A protein surface that mixes nonpolar and polar side chains poses a problem of balance: covering the nonpolar groups is favorable, but stripping water from their polar neighbors has a cost. The largely helical site considered here, on a methyltransferase family protein from Solirubrobacter, sets alanine, valine and phenylalanine beside arginine, glutamate and glutamine. The binder is a nanobody.

Target sequence: MTAIAALPADALYGRLLASAAQHLDGSGPAPRARIRGADGVSAELPLDRWLAPADATDDAILADVQAPVLDMGCGPGRHLARLRELGKHGLGVDLSPVAVAFARERGATAISGSLWDEVPGRYRTILLLDGNIGIGGAPVLLLKRAVELLAPDGVIVVETDAAGVPTRRVRVRIEAPDMVSEWFRWARVGADDAALIAGRAGLRVRDRRELSGRTFVTLGRRP

Starting nanobody sequence: QVQLVESGGALVQPGGSLRLSCAASGRTNPILMVRWYRQAPGKEREWVAYIFFSVSYILYEDSVKGRFTISRDDARNTVYLQMNSLKPEDTAVYYCAALAYISGAFRFYWGQGTQVTVSS

The two are predicted to dock like this:
């Protein structure tokens, strides 16, 4: 029995976005993709939601932010498309060239590459939504990177897991029926740990909102 | 509506080459991506190659990598699939599909297919 070859995560993610778009159009089967932790925990990858328009919870968060906005890990541009409709200038960054292609087609400004490489400009709002605080498995380092891109009066809006959910680093991969990604580092960050993690990056929690079962924390620089 | 027409399918000997074309006409909406599929008798449709236009990104299925090359001619609004070192297992109907973003939705358009047969 030949083992399934692993793909880079951004390559598999891109293939799955194209398949999800085909499914939403009615011309193909739903991709059955999951994200699996090395600890055995798995969850469905919400590709359809990422290709859909921003929902009412997204609107509530995005209506209150100040441009220019940076969306770290923008994916196929759901939030950026909505920001554009609201007249708010934004830039997206994502490792997946395919995700960036989807975002650009929705009218977003986006670049493909690592958020650790050169990113132009300074931002009054930086978004880490849809669990993106977990990118790279190092939330404190990611927040320090965001601070480097943050305007003096800027804030970082972070979507965390709910209170009571433990913060943990995990290795994860994307799994589909006939393809898997290489393992990559991720973190789940619970709301109870937001102040500690923010403090280690020179930030403080300014606000916390619970909207439709989702938790959002606004971080600003310490005085 | 976008109309897609594949051409170039033929009977060829093992080791031979063919070039398939996927010509798009109709609406002027930008095409985000073109994907080649194939379907052999009694088998499920499988993807072969993708090309994404705005980011110059190309992917190949493992069994065709190094043998097949996807390219485009923007002046003719056409995507090509150059197939070299053909094998009997490449025998299939080859389809192209295009993805466009129209009126706030991602939509796929399909061609009718072109038959490729590899046998001695």
């Amino acid at each position: 029995m030949t083992a399934i070859a692993a793909l880079p995560a951004d390559a598999l993610y891109g293939r799955l976005l194209a398949s999800a778009a085909q499914h939403l159009d009615g011309s193909g089967p739903a991709p059955r993709a999951r994200i699996r932790g090395a600890d055995g925990v798995s969850a469905e990858l919400p590709l359809d939601r990422w290709l859909a328009p921003a929902d009412a919870t997204d609107d509530a968060i995005l209506a209150d932010v100040q441009a220019p906005v940076l969306d770290m890990g923008c994916g196929p541009g759901r939030h950026l498309a909505r920001l554009r409709e609201l007249g708010k200038h934004g830039l997206g960054v994502d490792l997946s060239p395919v995700a960036v292609a989807f975002a650009r087609e929705r009218g977003a400004t986006a670049i493909s590459g690592s958020l650790w490489d050169e990113v132009p400009g300074r931002y009054r709002t930086i978004l880490l939504l849809d669990g993106n605080i977990g990118i790279g498995g190092a939330p404190v380092l990611l927040l320090k990177r965001a601070v480097e891109l943050l305007a003096p009066d800027g804030v970082i809006v972070v979507e965390t897991d709910a209170a009571g959910v433990p913060t943990r680093r995990v290795r994860v991969r994307i799994e589909a029926p006939d393809m898997v990604s290489e393992w990559f580092r991720w973190a789940r960050v619970g709301a109870d740990d937001a102040a500690l993690i923010a403090g280690r990056a020179g930030l403080r929690v300014r606000d916390r909102r619970e909207l439709s079962g989702r938790t959002f924390v606004t971080l600003g620089r310490r005085p | 509506q976008v109309q897609l027409v594949e051409s170039g399918g033929a009977l060829v000997q093992p080791g031979g080459s063919l070039r398939l074309s996927c010509a798009a006409s109709g609406r002027t909406n930008p095409i985000l991506m073109v994907r080649w599929y194939r379907q052999a008798p009694g088998k499920e449709r499988e993807w072969v190659a993708y090309i994404f236009f705005s980011v110059s990104y190309i992917l190949y299925e493992d069994s065709v990598k190094g043998r097949f090359t996807i390219s485009r001619d923007d002046a003719r609004n056409t995507v090509y699939l150059q197939m070299n070192s053909l094998k009997p297992e490449d025998t299939a109907v080859y389809y192209c599909a295009a993805l466009a973003y129209i009126s706030g939705a991602f939509r796929f358009y399909w061609g009718q297919g072109t038959q490729v047969t590899v046998s001695s």

Residues are numbered sequentially along each chain, not by an antibody convention. Every structure and every effect on binding described here comes from computation, not experiment. Each candidate is made from the template, the best design so far, and compared with it. Mutations are always in the binder.

## Candidate 1: V55K/F108L

In the starting binder, V55 in CDR2 rests against target P97 and A101. F108 in CDR3 covers target A21 and Q22 and makes a backbone hydrogen bond to D25. When V55K/F108L is introduced, predicted binding is weakened, and the template stands.

The candidate cannot be placed reliably on the target. A charge beside proline and alanine may be unfavorable, but its effect cannot be separated from that of the lost ring.

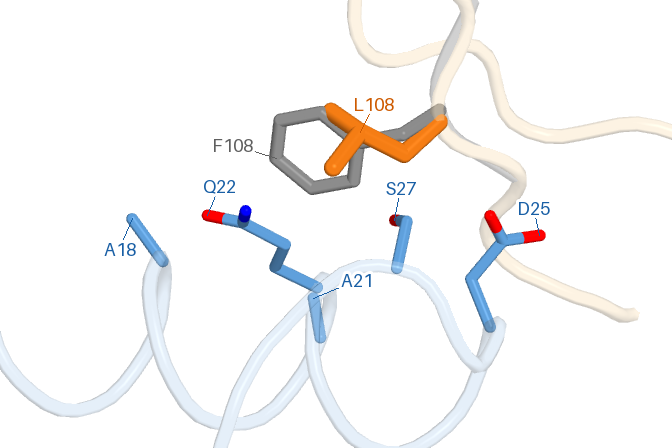
F108L, laid onto the template's pose near target A21, Q22 and D25, with the old side chain gray, the new one orange and target residues blue. Throughout, dashed lines are the polar contacts of just the one model drawn; the discussion ignores those that don't recur across predictions.

## Candidate 2: F52Y

F52Y adds a hydroxyl to a CDR2 ring that lies against target V98. Under this mutation, the interface is expected to become weaker, so phenylalanine stays.

No dependable model of the complex emerges. One plausible explanation is that the hydroxyl enters nonpolar surroundings, where it gives up water without finding a hydrogen-bond partner.

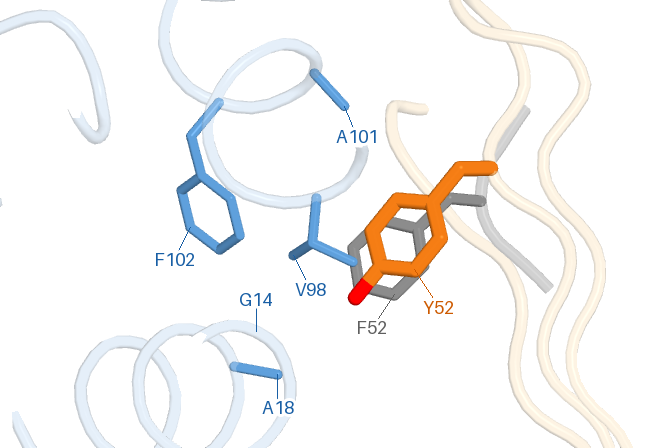
F52Y beside target A18, V98, A101 and F102.

## Candidate 3: L32F/F108Y

Binder L32, in CDR1, touches target A101, F102 and E105, while binder F108 meets A21, Q22 and D25. For binding to the target, L32F/F108Y is predicted to be beneficial, and this candidate becomes the template.

F32 keeps the leucine's partners, perhaps covering them more fully. Y108 remains on target A21 and Q22 and hydrogen-bonds to the backbone of A18, while the bond to D25 disappears. Binder F52 also gains contact with target A101. Either mutation, or both, could account for the gain.

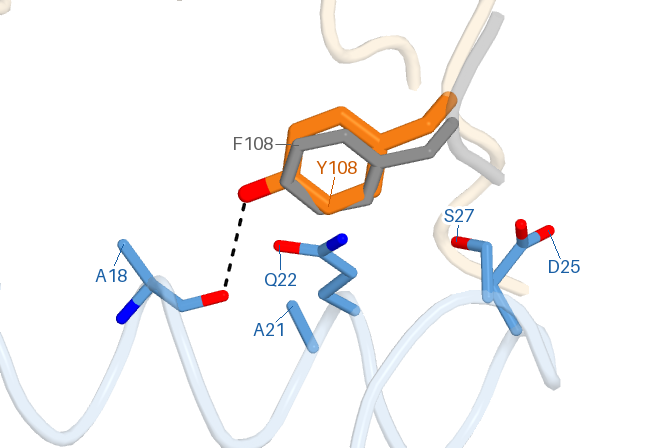
F108Y beside target A18, A21, Q22 and D25.

## Candidate 4: F52I

F52I replaces the ring now touching target V98 and A101 with a branched aliphatic side chain. Relative to the template, it seems to leave predicted complex formation about the same, and it is not carried forward.

I52 reaches the same target residues, suggesting that aromaticity is dispensable here. Elsewhere, binder M33 gains target F102 and binder R35 gains A18. Against this, hydrogen bonds from binder R35 to target Q22 and from binder S54 to target R104 are lost, as is the contact of binder V55 with P97. These changes may roughly cancel.

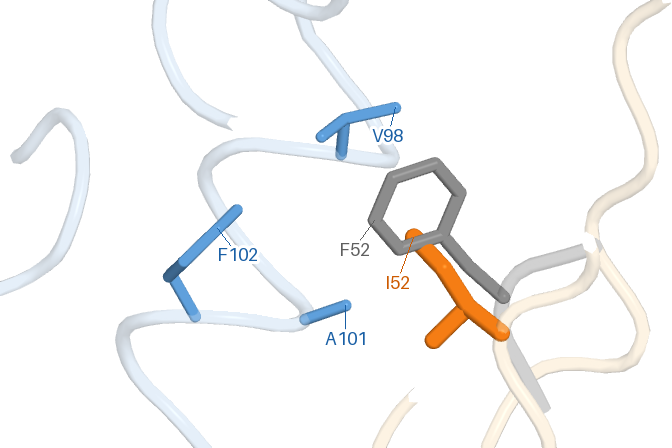
F52I beside target V98, A101 and F102.

## Candidate 5: L99F

Binder L99, in CDR3, sits against target A21 and F102. The L99F variant is compared with the template, and its computed binding is judged worse. Leucine is retained.

F99 touches the same target residues, but binder Y108 loses contact with target A21. The larger, rigid ring probably disturbs neighboring packing without reaching anything new.

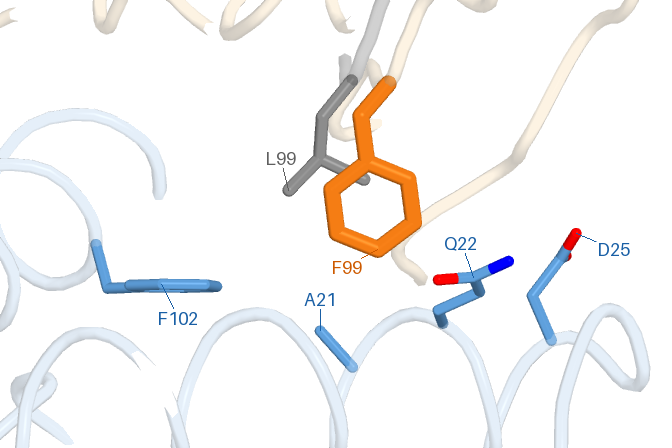
L99F beside target A21, Q22, D25 and F102.

## Candidate 6: P30H/F52S

Binder P30, in CDR1, only grazes target E105, whereas binder F52 lies on V98 and A101. When P30H/F52S is introduced, predicted binding is greatly weakened, and neither mutation is kept.

The modelling finds no convincing arrangement of the complex. Small, polar serine would be a poor cover for target V98, although replacing the proline could also alter the shape of CDR1.

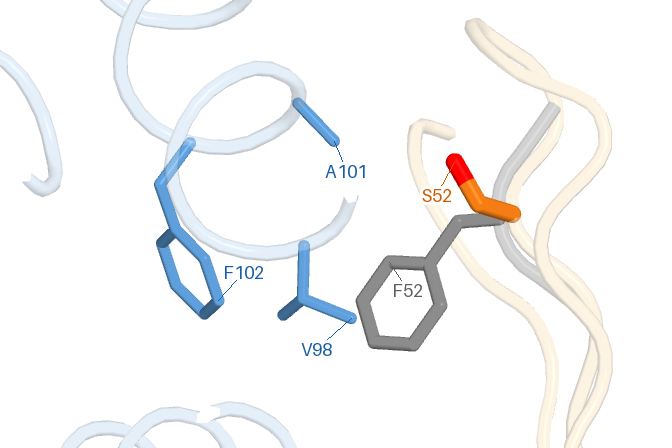
F52S, laid onto the template's pose near target V98, A101 and F102.

## Candidate 7: Y108V

Y108V removes the tyrosine that contacts target A21 and Q22 and hydrogen-bonds to the A18 backbone. Under this mutation, the modelled interface becomes stronger, and V108 enters the template.

Valine lies against target Q22 and D25. Binder M33 now reaches target A18 and Q22, and binder R35 trades its hydrogen bond to Q22 for packing against it. Binder S54 loses its backbone hydrogen bond to target R104, and binder V55 leaves P97. The smaller side chain may let its neighbors settle around target Q22, outweighing the lost hydrogen bonds. Evidently position 108 does not require a ring.

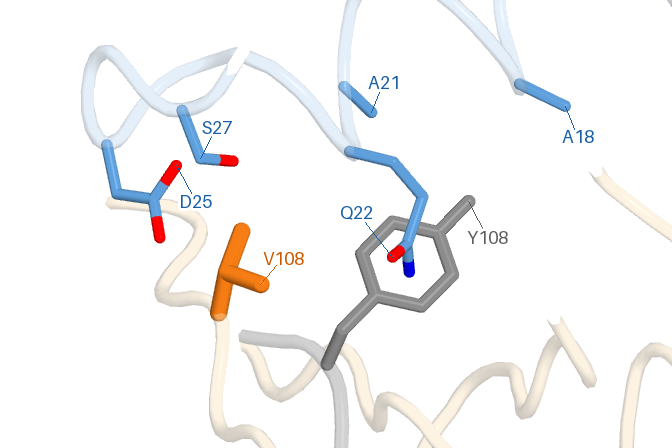
Y108V beside target A18, A21, Q22 and D25.

## Candidate 8: Y101Q

Binder Y101, in CDR3, lies along target E105 and R106. For binding to the target, Y101Q is predicted to be strongly detrimental, so tyrosine remains.

There is no trustworthy structure from which to read new contacts. Glutamate and arginine carry methylene groups beneath their charged tips, and a broad ring probably covers these better than flexible glutamine can. Charged target residues do not necessarily call for a more polar partner.

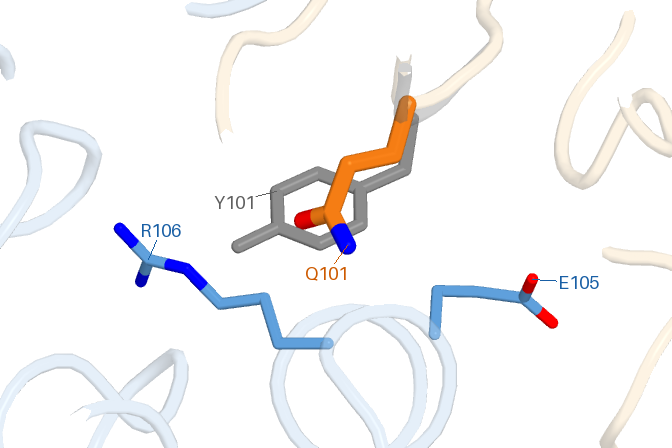
Y101Q beside target E105 and R106.

## Candidate 9: F52I with V108 present

In the template containing V108, binder F52 touches target A18, V98 and F102. Relative to this template, F52I is predicted to favor complex formation, and it is carried forward.

I52 retains only target V98, so the contacts alone do not explain the improvement. The rearranged interface may accommodate a compact side chain more easily. The same mutation is neutral with Y108 present, which illustrates how an outcome can depend on the rest of the sequence.

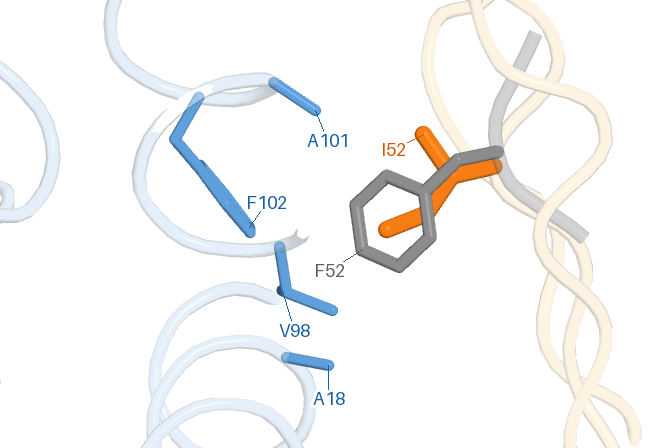
F52I beside target A18, V98, A101 and F102.

## Candidate 10: F32R/Y50T

Binder F32 covers target A101, F102 and E105, and Y50 in CDR2 rests on target A18. The F32R/Y50T variant is set against the template, and its computed binding is judged far worse. Both rings stay.

R32 merely brushes target E105 despite their opposite charges, and T50 has no persistent partner. Binder W110 loses a hydrogen bond to target S27. New contacts from binder M33, V55 and F106 to target F102, P97 and L51, respectively, do not compensate. Lost aromatic packing is the likely cause, though each mutation's share is unknown.

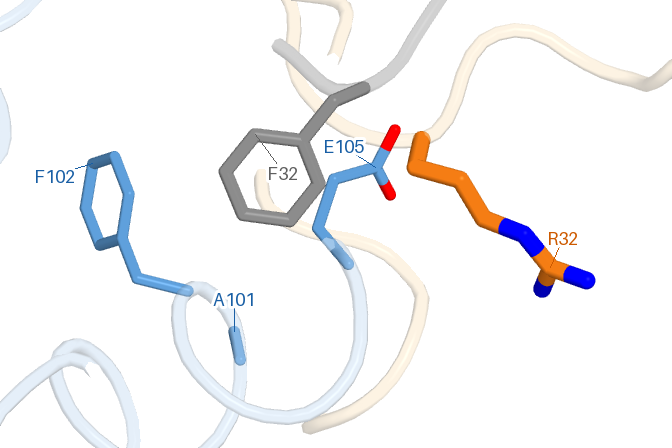
F32R beside target A101, F102 and E105.

## Candidate 11: V55I

V55I adds a carbon to a CDR2 side chain that now scarcely reaches target A101. When it is introduced into the template, predicted binding is improved, and the mutation is adopted.

I55 sits against both P97 and A101 of the target. The extra length appears to close a small gap while keeping the contact nonpolar.

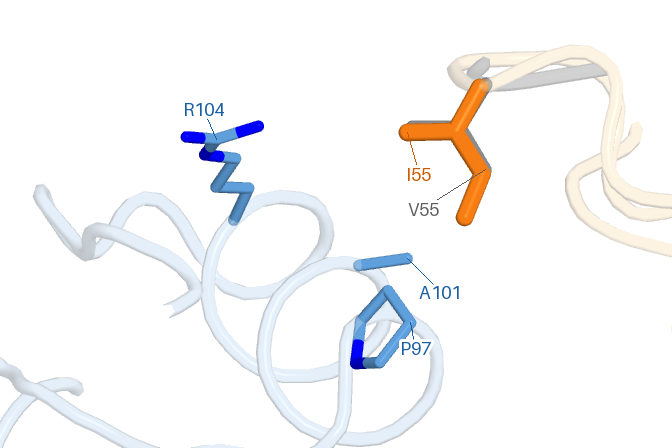
V55I beside target P97, A101 and R104.

## Candidate 12: L59K

Binder L59, in CDR2, leans on target R15. Under L59K, the interface is expected to become weaker, and the template is unchanged.

K59 makes no lasting contact with the target. Leucine can lie along the hydrocarbon portion of arginine, whereas lysine brings a like charge that probably turns it away.

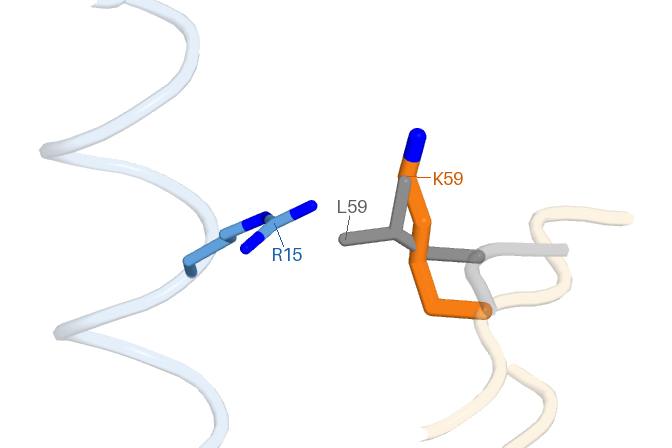
L59K beside target R15.

## Candidate 13: L99Y

L99Y puts a phenolic ring in place of the leucine that contacts target A21 and F102. For predicted binding, the mutation is highly detrimental, and it is set aside.

Y99 keeps target A21 but exchanges F102 for Q22. Binder F32 and I55 both lose target A101, and binder F106 shifts from target E105 to L51. New hydrogen bonds, from binder R35 to the target A18 backbone and from binder Y37 to target Q22, do not make up the difference. Together with L99F, this suggests that a ring here displaces the surrounding packing.

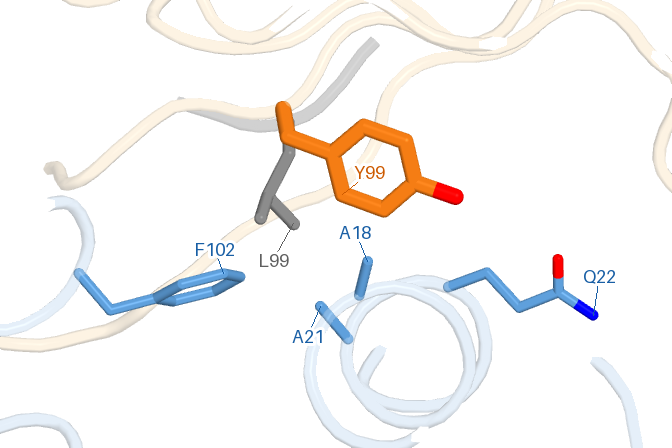
L99Y beside target A18, A21, Q22 and F102.

## Candidate 14: P30S/F53L

Binder P30 makes only glancing contact with target E105, and F53 in CDR2 has no regular target partner. Relative to the template, P30S/F53L seems to leave modelled complex formation essentially unaffected, so the template is kept.

S30 and L53 remain as peripheral as the residues they replace, which probably explains the result. Binder R35 exchanges packing on target A18 and S19 for a hydrogen bond to the A18 backbone.

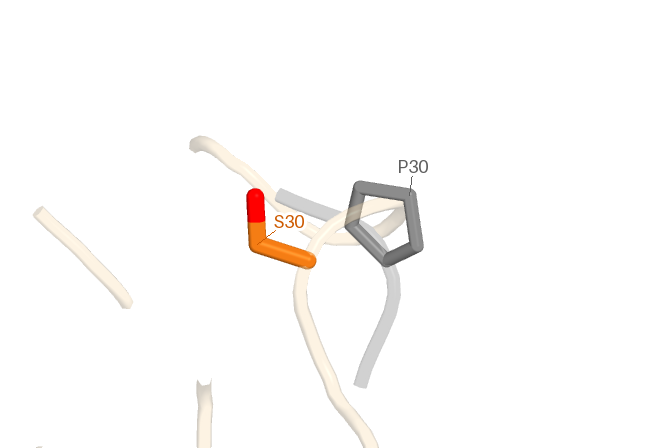
P30S, with no target residue close enough to be drawn.

## The resulting design

The best design is candidate 11, which differs from the start by L32F/F52I/V55I/F108V. Its predicted binding is far better than that of the starting nanobody, and its interface is modelled with confidence.

Final sequence: QVQLVESGGALVQPGGSLRLSCAASGRTNPIFMVRWYRQAPGKEREWVAYIIFSISYILYEDSVKGRFTISRDDARNTVYLQMNSLKPEDTAVYYCAALAYISGAFRVYWGQGTQVTVSS

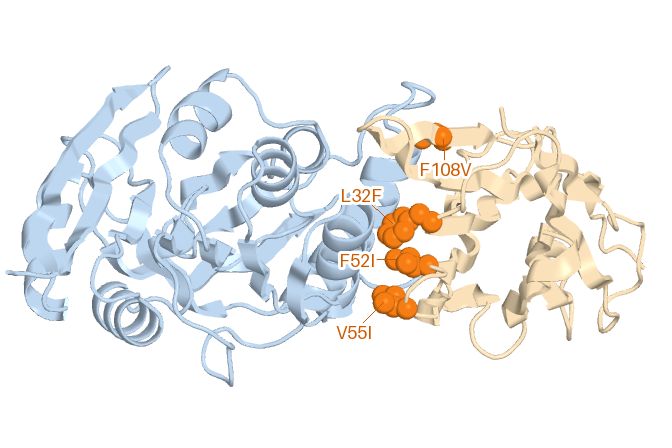
The whole final complex, with the target pale blue, the binder pale orange and side chains that differ from the start as orange spheres.

The predictions favor a binder that covers this site with nonpolar side chains of well-matched size. Aromatic rings suit binder position 101, over target E105 and R106, and apparently position 32, over A101, F102 and E105, although position 32 is never varied alone. Binder Y50, Y57 and F106 supply further aromatic contacts whose individual contributions are untested.

Aliphatic side chains are favored at the other key binder positions: isoleucine at 52 against target V98, isoleucine at 55 against P97 and A101, leucine at 59 against R15, leucine at 99 against A21 and F102, and valine at 108 against Q22 and D25. The advantage of I52 appears only once V108 is present.

The predictions argue against a ring at binder position 99, tyrosine at 52, lysine at 59 and glutamine at 101. Arginine at 32, threonine at 50, serine at 52 and lysine at 55 are also suspect, though only from paired mutations. Across these candidates, well-fitted packing appears to matter more than added hydrogen bonds.